User: A lone cysteine sits on a strand of my target, a ribonuclease HI family protein from a Nitrososphaeria archaeon.

Target: MQTNHGTQELSEVEIYVDGASRGNPGPAGIGVVLKFDSKTICFKKFIGNKTNNEAEYLALLEGLKLAIGINAKKVKVFSDSELIIKQLKGEFSVKETRLSKLYSKVKELERLLNIEYFYIPRESNKLADELANEAIDEGR

Starting minibinder: QFEIIIVDGDDDLLELIEIFQEYYAEKIRRKLLGGDDDDEDEEEVEEMMEKFKKNMKLFIKLWNQ

This is the structural model for those sequences.
Amino acid sequence: MQTNHGTQELSEVEIYVDGASRGNPGPAGIGVVLKFDSKTICFKKFIGNKTNNEAEYLALLEGLKLAIGINAKKVKVFSDSELIIKQLKGEFSVKETRLSKLYSKVKELERLLNIEYFYIPRESNKLADELANEAIDEGR
Amino acid sequence: QFEIIIVDGDDDLLELIEIFQEYYAEKIRRKLLGGDDDDEDEEEVEEMMEKFKKNMKLFIKLWNQ
């Protein structure tokens, strides 16, 4: 007997993530745009000196934490980093030690969330990019 | 309708918790207004509250790492 609908999940939670670095490594920031139930949270954070790929993973990690905060079960992740998308889909290996640690943290959160990963062009990720750059400008 | 909320993540944990609290409160309000079966609705609200508490404890733990 069904009928218990009281624990309705969000039909869809989308997160757009971007990491930016002024140098590789250099001053770095992250931007996250979380869309759910007709609401949008824009999150930005200065993260100190990081490589671009570290910033990309950190943006994803913060986005997934936010998704947990709103009780998301299914999450669509959008990133303009083809590298991290292919690594997370299992198409590329992660060999660099710092990235491997961040990758492992994302894989731990995947046990809590049903995640789908999408690569998008940079032009389709402008708000997350702007947030990441604002974080650098404000945090330096 | 949508709402844009901008959060700077340096020391905004409490602001995020407040945003999440209001979101859960709104979901509970919608459940109470739409239900006909008061006893089942009350049990569902209690379950939603417990999920919220559990999720907030997890979020805070992850945030502090």

How do they meet?

Advisor: Binder Glu3, Ile5, Val7 and Gly9 form backbone hydrogen bonds along the target strand carrying that cysteine, Cys42. The binder's two helices cover a neighbouring patch that includes target Phe36, Leu66 and Ile70. All structures and binding effects here come from computation, not experiment.

User: What does Ile5Gly/Glu47Asp/Trp63Leu do?

Advisor: Predicted affinity falls, and no reliable pose emerges. Glycine may loosen the strand that pairs with target Thr40 and Cys42, while leucine may cover target Phe43 less well than tryptophan.

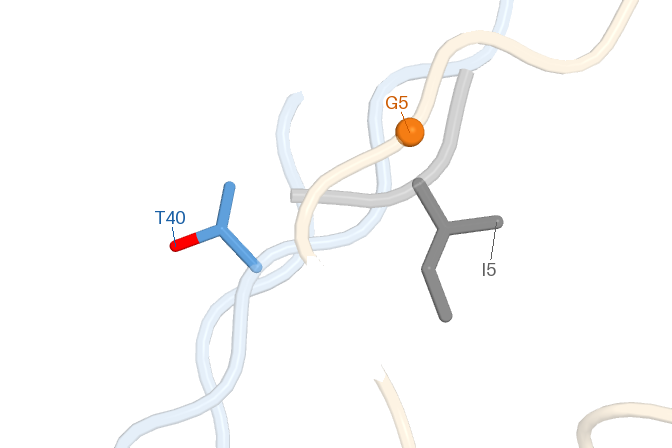
Ile5Gly near target Thr40, with the old side chain gray, the new orange and target residues blue. Throughout, dashed lines are the polar contacts of just the one model drawn; the text goes by what most predictions agree on, which may be fewer bonds.

User: And Glu3Ile/Ile4Tyr/Ile6Leu?

Advisor: This outperforms the start in silico and becomes the working design, the basis for further edits. The pose shifts: binder Tyr4 lies against target Cys42 and Leu131, and binder Leu6 against target Lys44. That packing may outweigh losing several backbone bonds and the salt bridge to target Lys39.

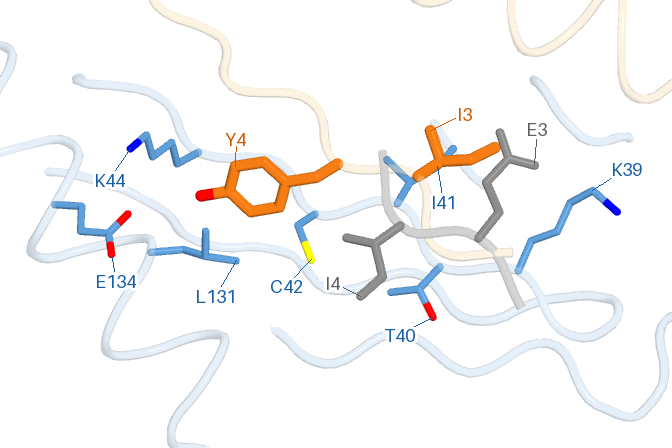
Glu3Ile/Ile4Tyr near target Lys39, Cys42 and Leu131, with the old binder overlaid on the new pose.

User: What about Tyr4Trp/Tyr23Phe?

Advisor: It is a poorer predicted binder. Tryptophan trades target Leu131 for Thr40, and phenylalanine, lacking a hydroxyl, loses the hydrogen bond to target Asp37. Either could be responsible.

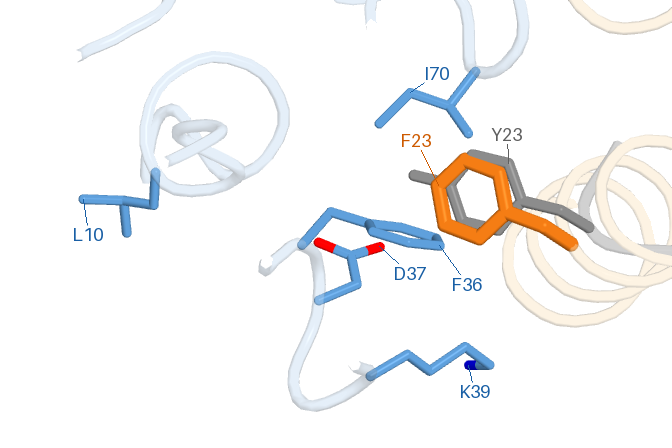
Tyr23Phe near target Phe36 and Asp37.

User: Phe20Trp/Asn55Phe/Phe59Asp?

Advisor: Predicted affinity falls sharply, leaving no dependable pose. Both original phenylalanines contact target Leu66, where extra bulk or charge probably fits badly. Asn55Phe also removes a hydrogen-bonding partner of target Asn71.

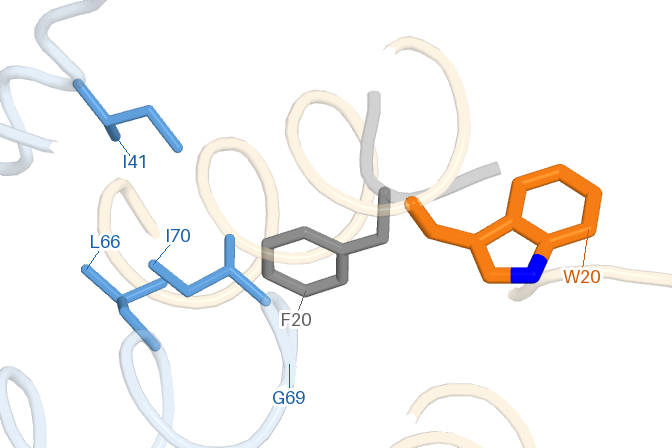
Phe20Trp on the earlier pose, near target Leu66 and Ile70.

User: How does Ile3Phe/Tyr23Phe/Glu26Ser fare?

Advisor: It underperforms in silico. Its placement is uncertain, but removing the hydroxyl bonded to target Asp37 and the carboxylate paired with target Lys39 may contribute.

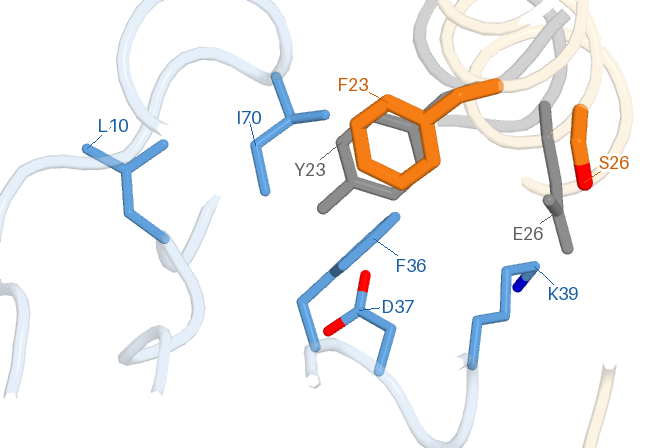
Tyr23Phe/Glu26Ser beside target Asp37 and Lys39.

User: Ile3Glu/Gly9Ser/Tyr24Asn/Lys27Gln?

Advisor: This step is predicted to be very harmful, and the complex is unresolved. Of the four binder residues, only Tyr24 has a substantial contact, with target Asn71, so losing its ring is a plausible cause.

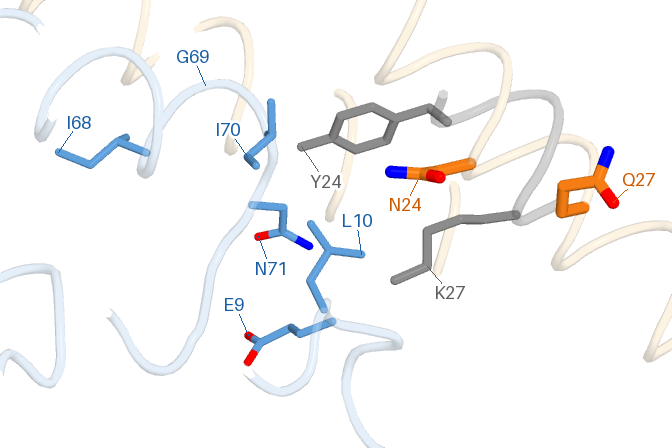
Tyr24Asn/Lys27Gln near target Leu10 and Asn71.

User: What happens with Leu6Asp/Leu58Lys?

Advisor: Predicted affinity decreases. Contacts with target Lys44 and Ile68 persist, but the aspartate may be repelled by nearby target Glu138, and the lysine puts a charge beside a hydrophobic side chain.

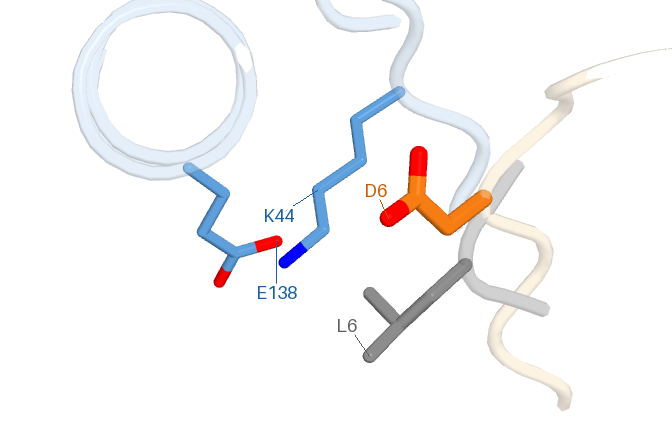
Leu6Asp with target Lys44 and Glu138.

User: Tyr4Lys/Leu6Met/Lys27Arg?

Advisor: The variant underperforms in silico. It regains backbone bonds to target Thr40 and Cys42, and the arginine bonds to target Gln8's backbone. Lost packing against target Leu131 and Lys44 may cancel those gains.

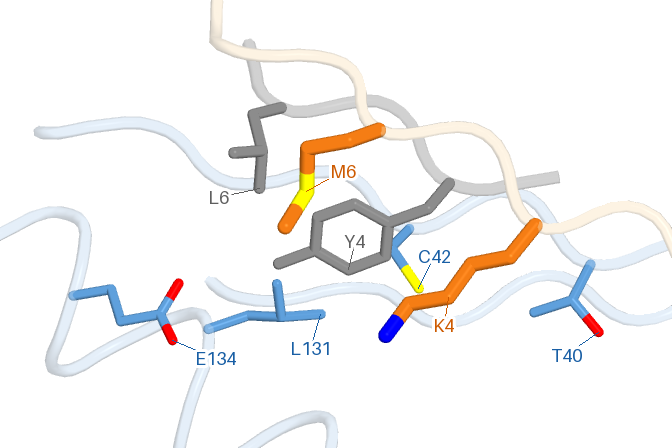
Tyr4Lys/Leu6Met near target Cys42 and Leu131, with the old binder overlaid on the new pose.

User: And Ile19Lys/Tyr23Gln?

Advisor: It is a much poorer predicted binder, with no settled pose. Binder Tyr23 nestles among target Phe36, Asp37, Lys39 and Ile70. Glutamine probably cannot replace that ring, and the new lysine would bring charge near hydrophobic target Ile41.

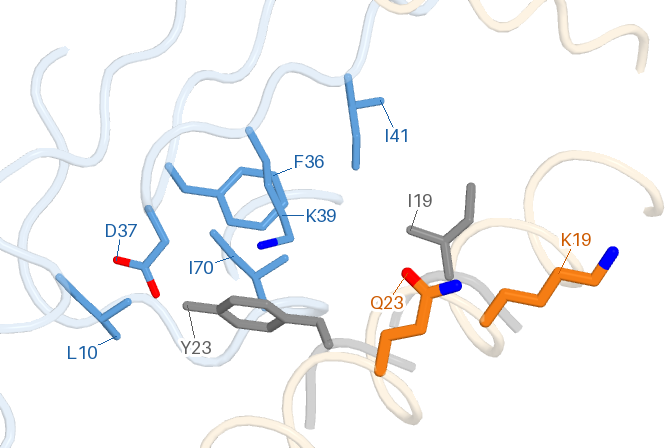
Ile19Lys/Tyr23Gln on the earlier pose, near target Phe36 and Ile41.

User: Phe2Ile/Phe20Tyr?

Advisor: Predicted affinity decreases greatly, and the binder cannot be placed reliably. Binder Phe20 rests on target Leu66, Gly69 and Ile70, where an added hydroxyl might be buried without a partner. Phe2Ile also removes a ring touching target Cys42, so neither edit is isolated.

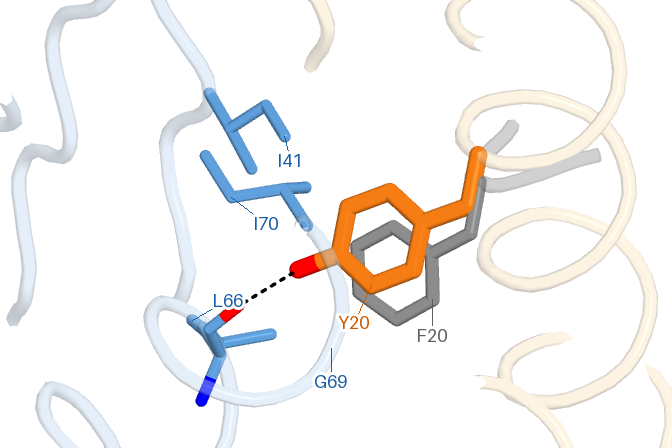
Phe20Tyr among target Leu66, Gly69 and Ile70.

User: What does Arg30Lys/Lys51Ala do?

Advisor: Predicted affinity rises, making this the working design. Binder position 30 has no lasting target contact either way. Alanine gives up most contact with target Asn71 but removes a positive charge near target Lys73, plausibly easing repulsion.

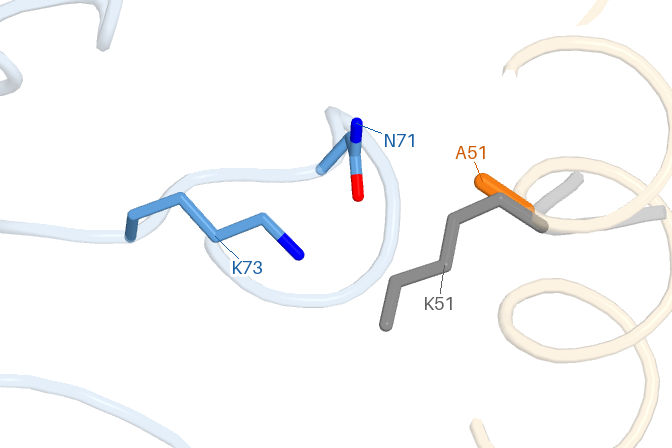
Lys51Ala beside target Asn71 and Lys73.

User: Ile3Gln/Tyr4Phe/Tyr24Phe/Glu47Met?

Advisor: It underperforms badly in silico. In a shifted pose, the glutamine gains backbone bonds to target Ser38 and Thr40. However, binder position 24 loses its hydrogen bond to target Gly69's backbone and its packing against Ile70 and Asn71, which may matter more.

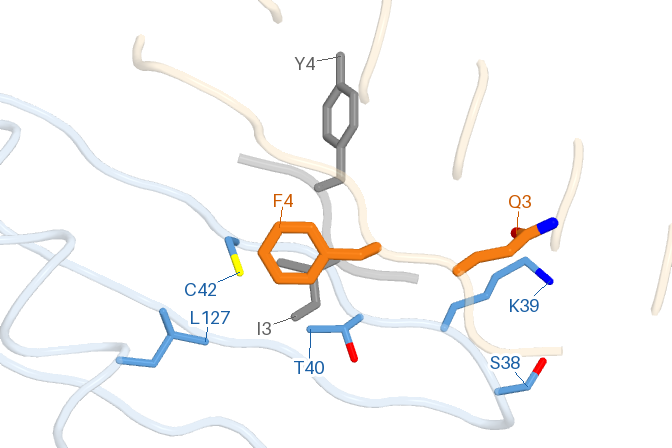
Ile3Gln/Tyr4Phe near target Ser38, Thr40 and Cys42, with the old binder overlaid on the new pose.

User: How about Val7Ser/Met49Lys?

Advisor: This step is predicted to be helpful, and both edits join the working design. Where valine only grazes target Lys44, serine sits against it and hydrogen-bonds to its backbone. The binder strand also gains backbone bonds to target Ser38 and Thr40. Binder position 49 makes no stable target contact, so the gain plausibly arises along the strand, though the edits are not tested separately.

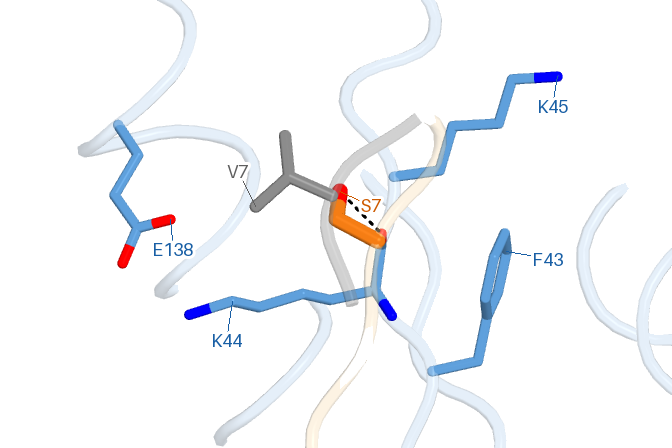
Val7Ser alongside target Phe43, Lys44 and Lys45.

User: Tyr23Ala/Met48Phe/Ala51Lys?

Advisor: Predicted affinity falls steeply, with no trustworthy pose. Alanine removes the ring covering target Phe36 and Ile70, and the restored lysine may revive repulsion from target Lys73.

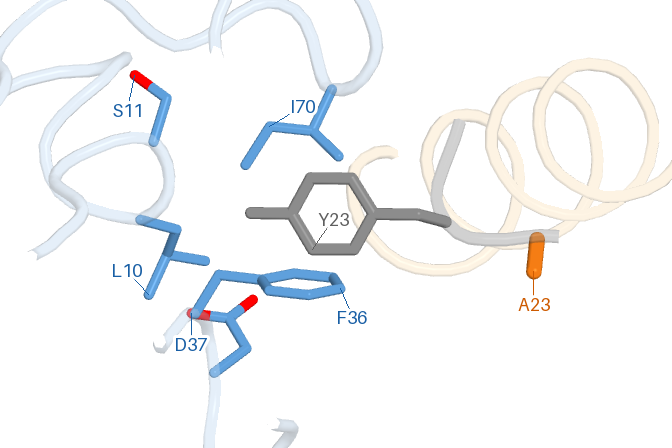
Tyr23Ala on the earlier pose, near target Phe36 and Ile70.

User: And Phe2Ile/Asp10Glu/Glu26Lys/Phe52Met?

Advisor: It is a better predicted binder and becomes the working design. Glu26Lys swaps a salt bridge with target Lys39 for one with Asp37, replacing the bridge from binder Lys27. Binder Ile19 gains packing against target Phe36. The new isoleucine keeps the backbone bond to target Thr40 but not Ser38, methionine retains contact with target Asn71, and binder position 10 stays unengaged. No single edit can take the credit.

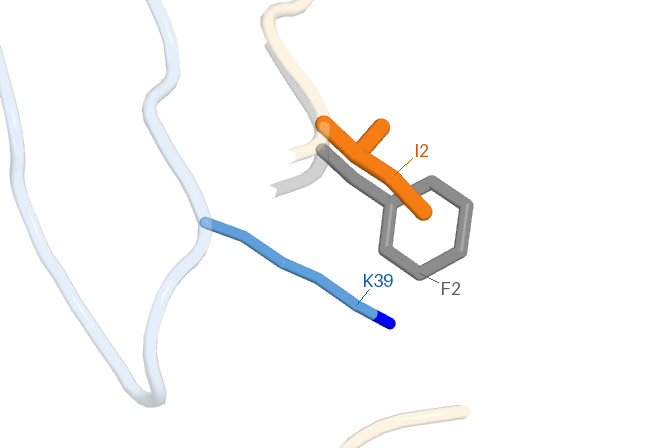
Phe2Ile beside target Lys39.

User: Tyr4Ile/Ile5Ala/Leu16Val/Glu44Pro?

Advisor: These edits are predicted to be very harmful, and no clear pose remains. Binder Tyr4 and Leu16 both contact target Ile41, so smaller side chains may leave a gap. Proline may also distort the binder helix where glutamate bonds to target Gln8.

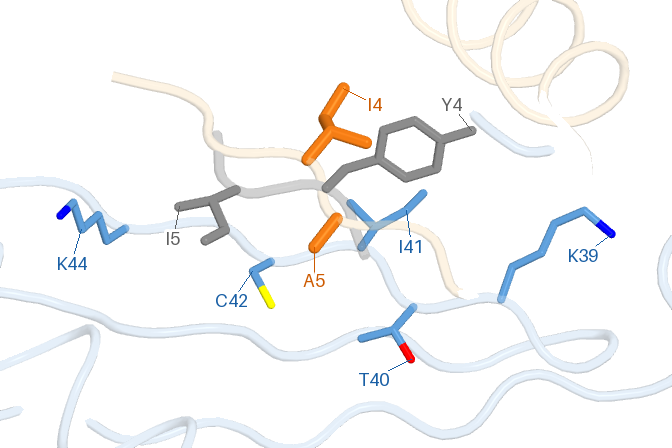
Tyr4Ile/Ile5Ala near target Lys39, Ile41 and Cys42.

User: What about Gln1Leu/Leu6Ile/Leu58Phe?

Advisor: Predicted affinity decreases markedly, and the placement is uncertain. Gln1Leu removes an amide at a position hydrogen-bonded to target Thr40, while the other edits reshape residues meeting target Cys42, Lys44 and Ile68. These contacts do not readily explain so large a loss.

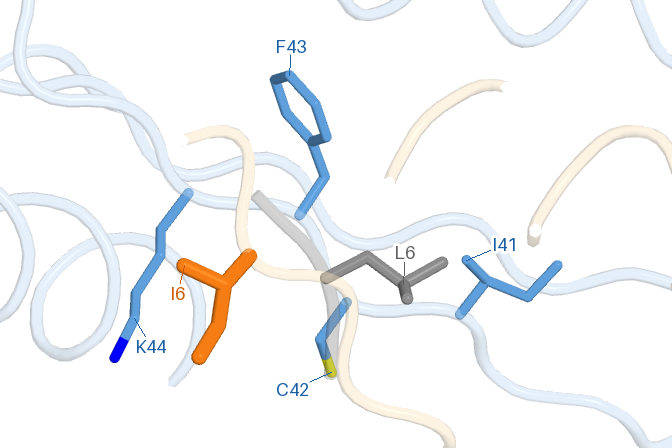
Leu6Ile near target Cys42 and Lys44.

User: Which design comes out best?

Advisor: The working design carrying Phe2Ile/Glu3Ile/Ile4Tyr/Ile6Leu/Val7Ser/Asp10Glu/Glu26Lys/Arg30Lys/Met49Lys/Lys51Ala/Phe52Met. It is a far better predicted binder than the start, with a confidently modelled interface.

Its sequence: QIIYILSDGEDDLLELIEIFQEYYAKKIRKKLLGGDDDDEDEEEVEEMKEAMKKNMKLFIKLWNQ

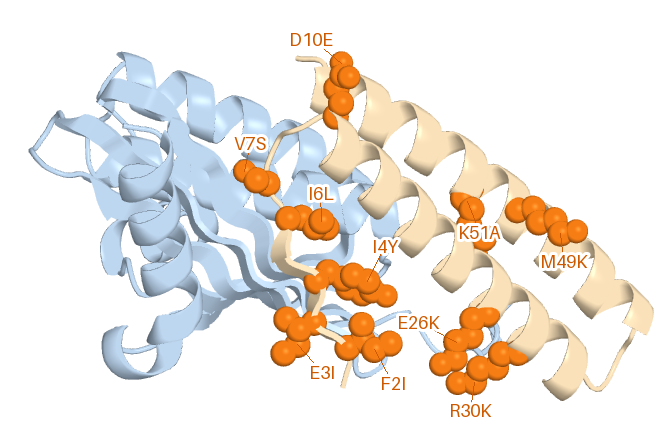
The final complex, with the target pale blue, the binder pale orange and side chains that differ from the start as orange spheres.

User: What does this target want from a binder?

Advisor: The predictions favor a binder strand whose backbone pairs with target Thr40, Cys42 and Lys44. Along it, they favor tyrosine at binder position 4 over target Lys39 and Ile41, leucine at binder position 6, and a small hydrogen-bonding serine at 7.

On the helices, they favor hydrophobic binder Leu16, Phe20 and Phe59 over the patch around target Leu66 and Gly69, and tyrosines at binder positions 23 and 24 against target Ile70. Lysine at binder position 26 complements target Asp37, and a small neutral residue at binder position 51 avoids repelling target Lys73.

They disfavor shrinking the hydrophobic anchors or making them polar, stripping hydroxyls from the interface tyrosines, and placing like charges near target Lys73 or Glu138. Since every step combines edits, each preference remains an inference.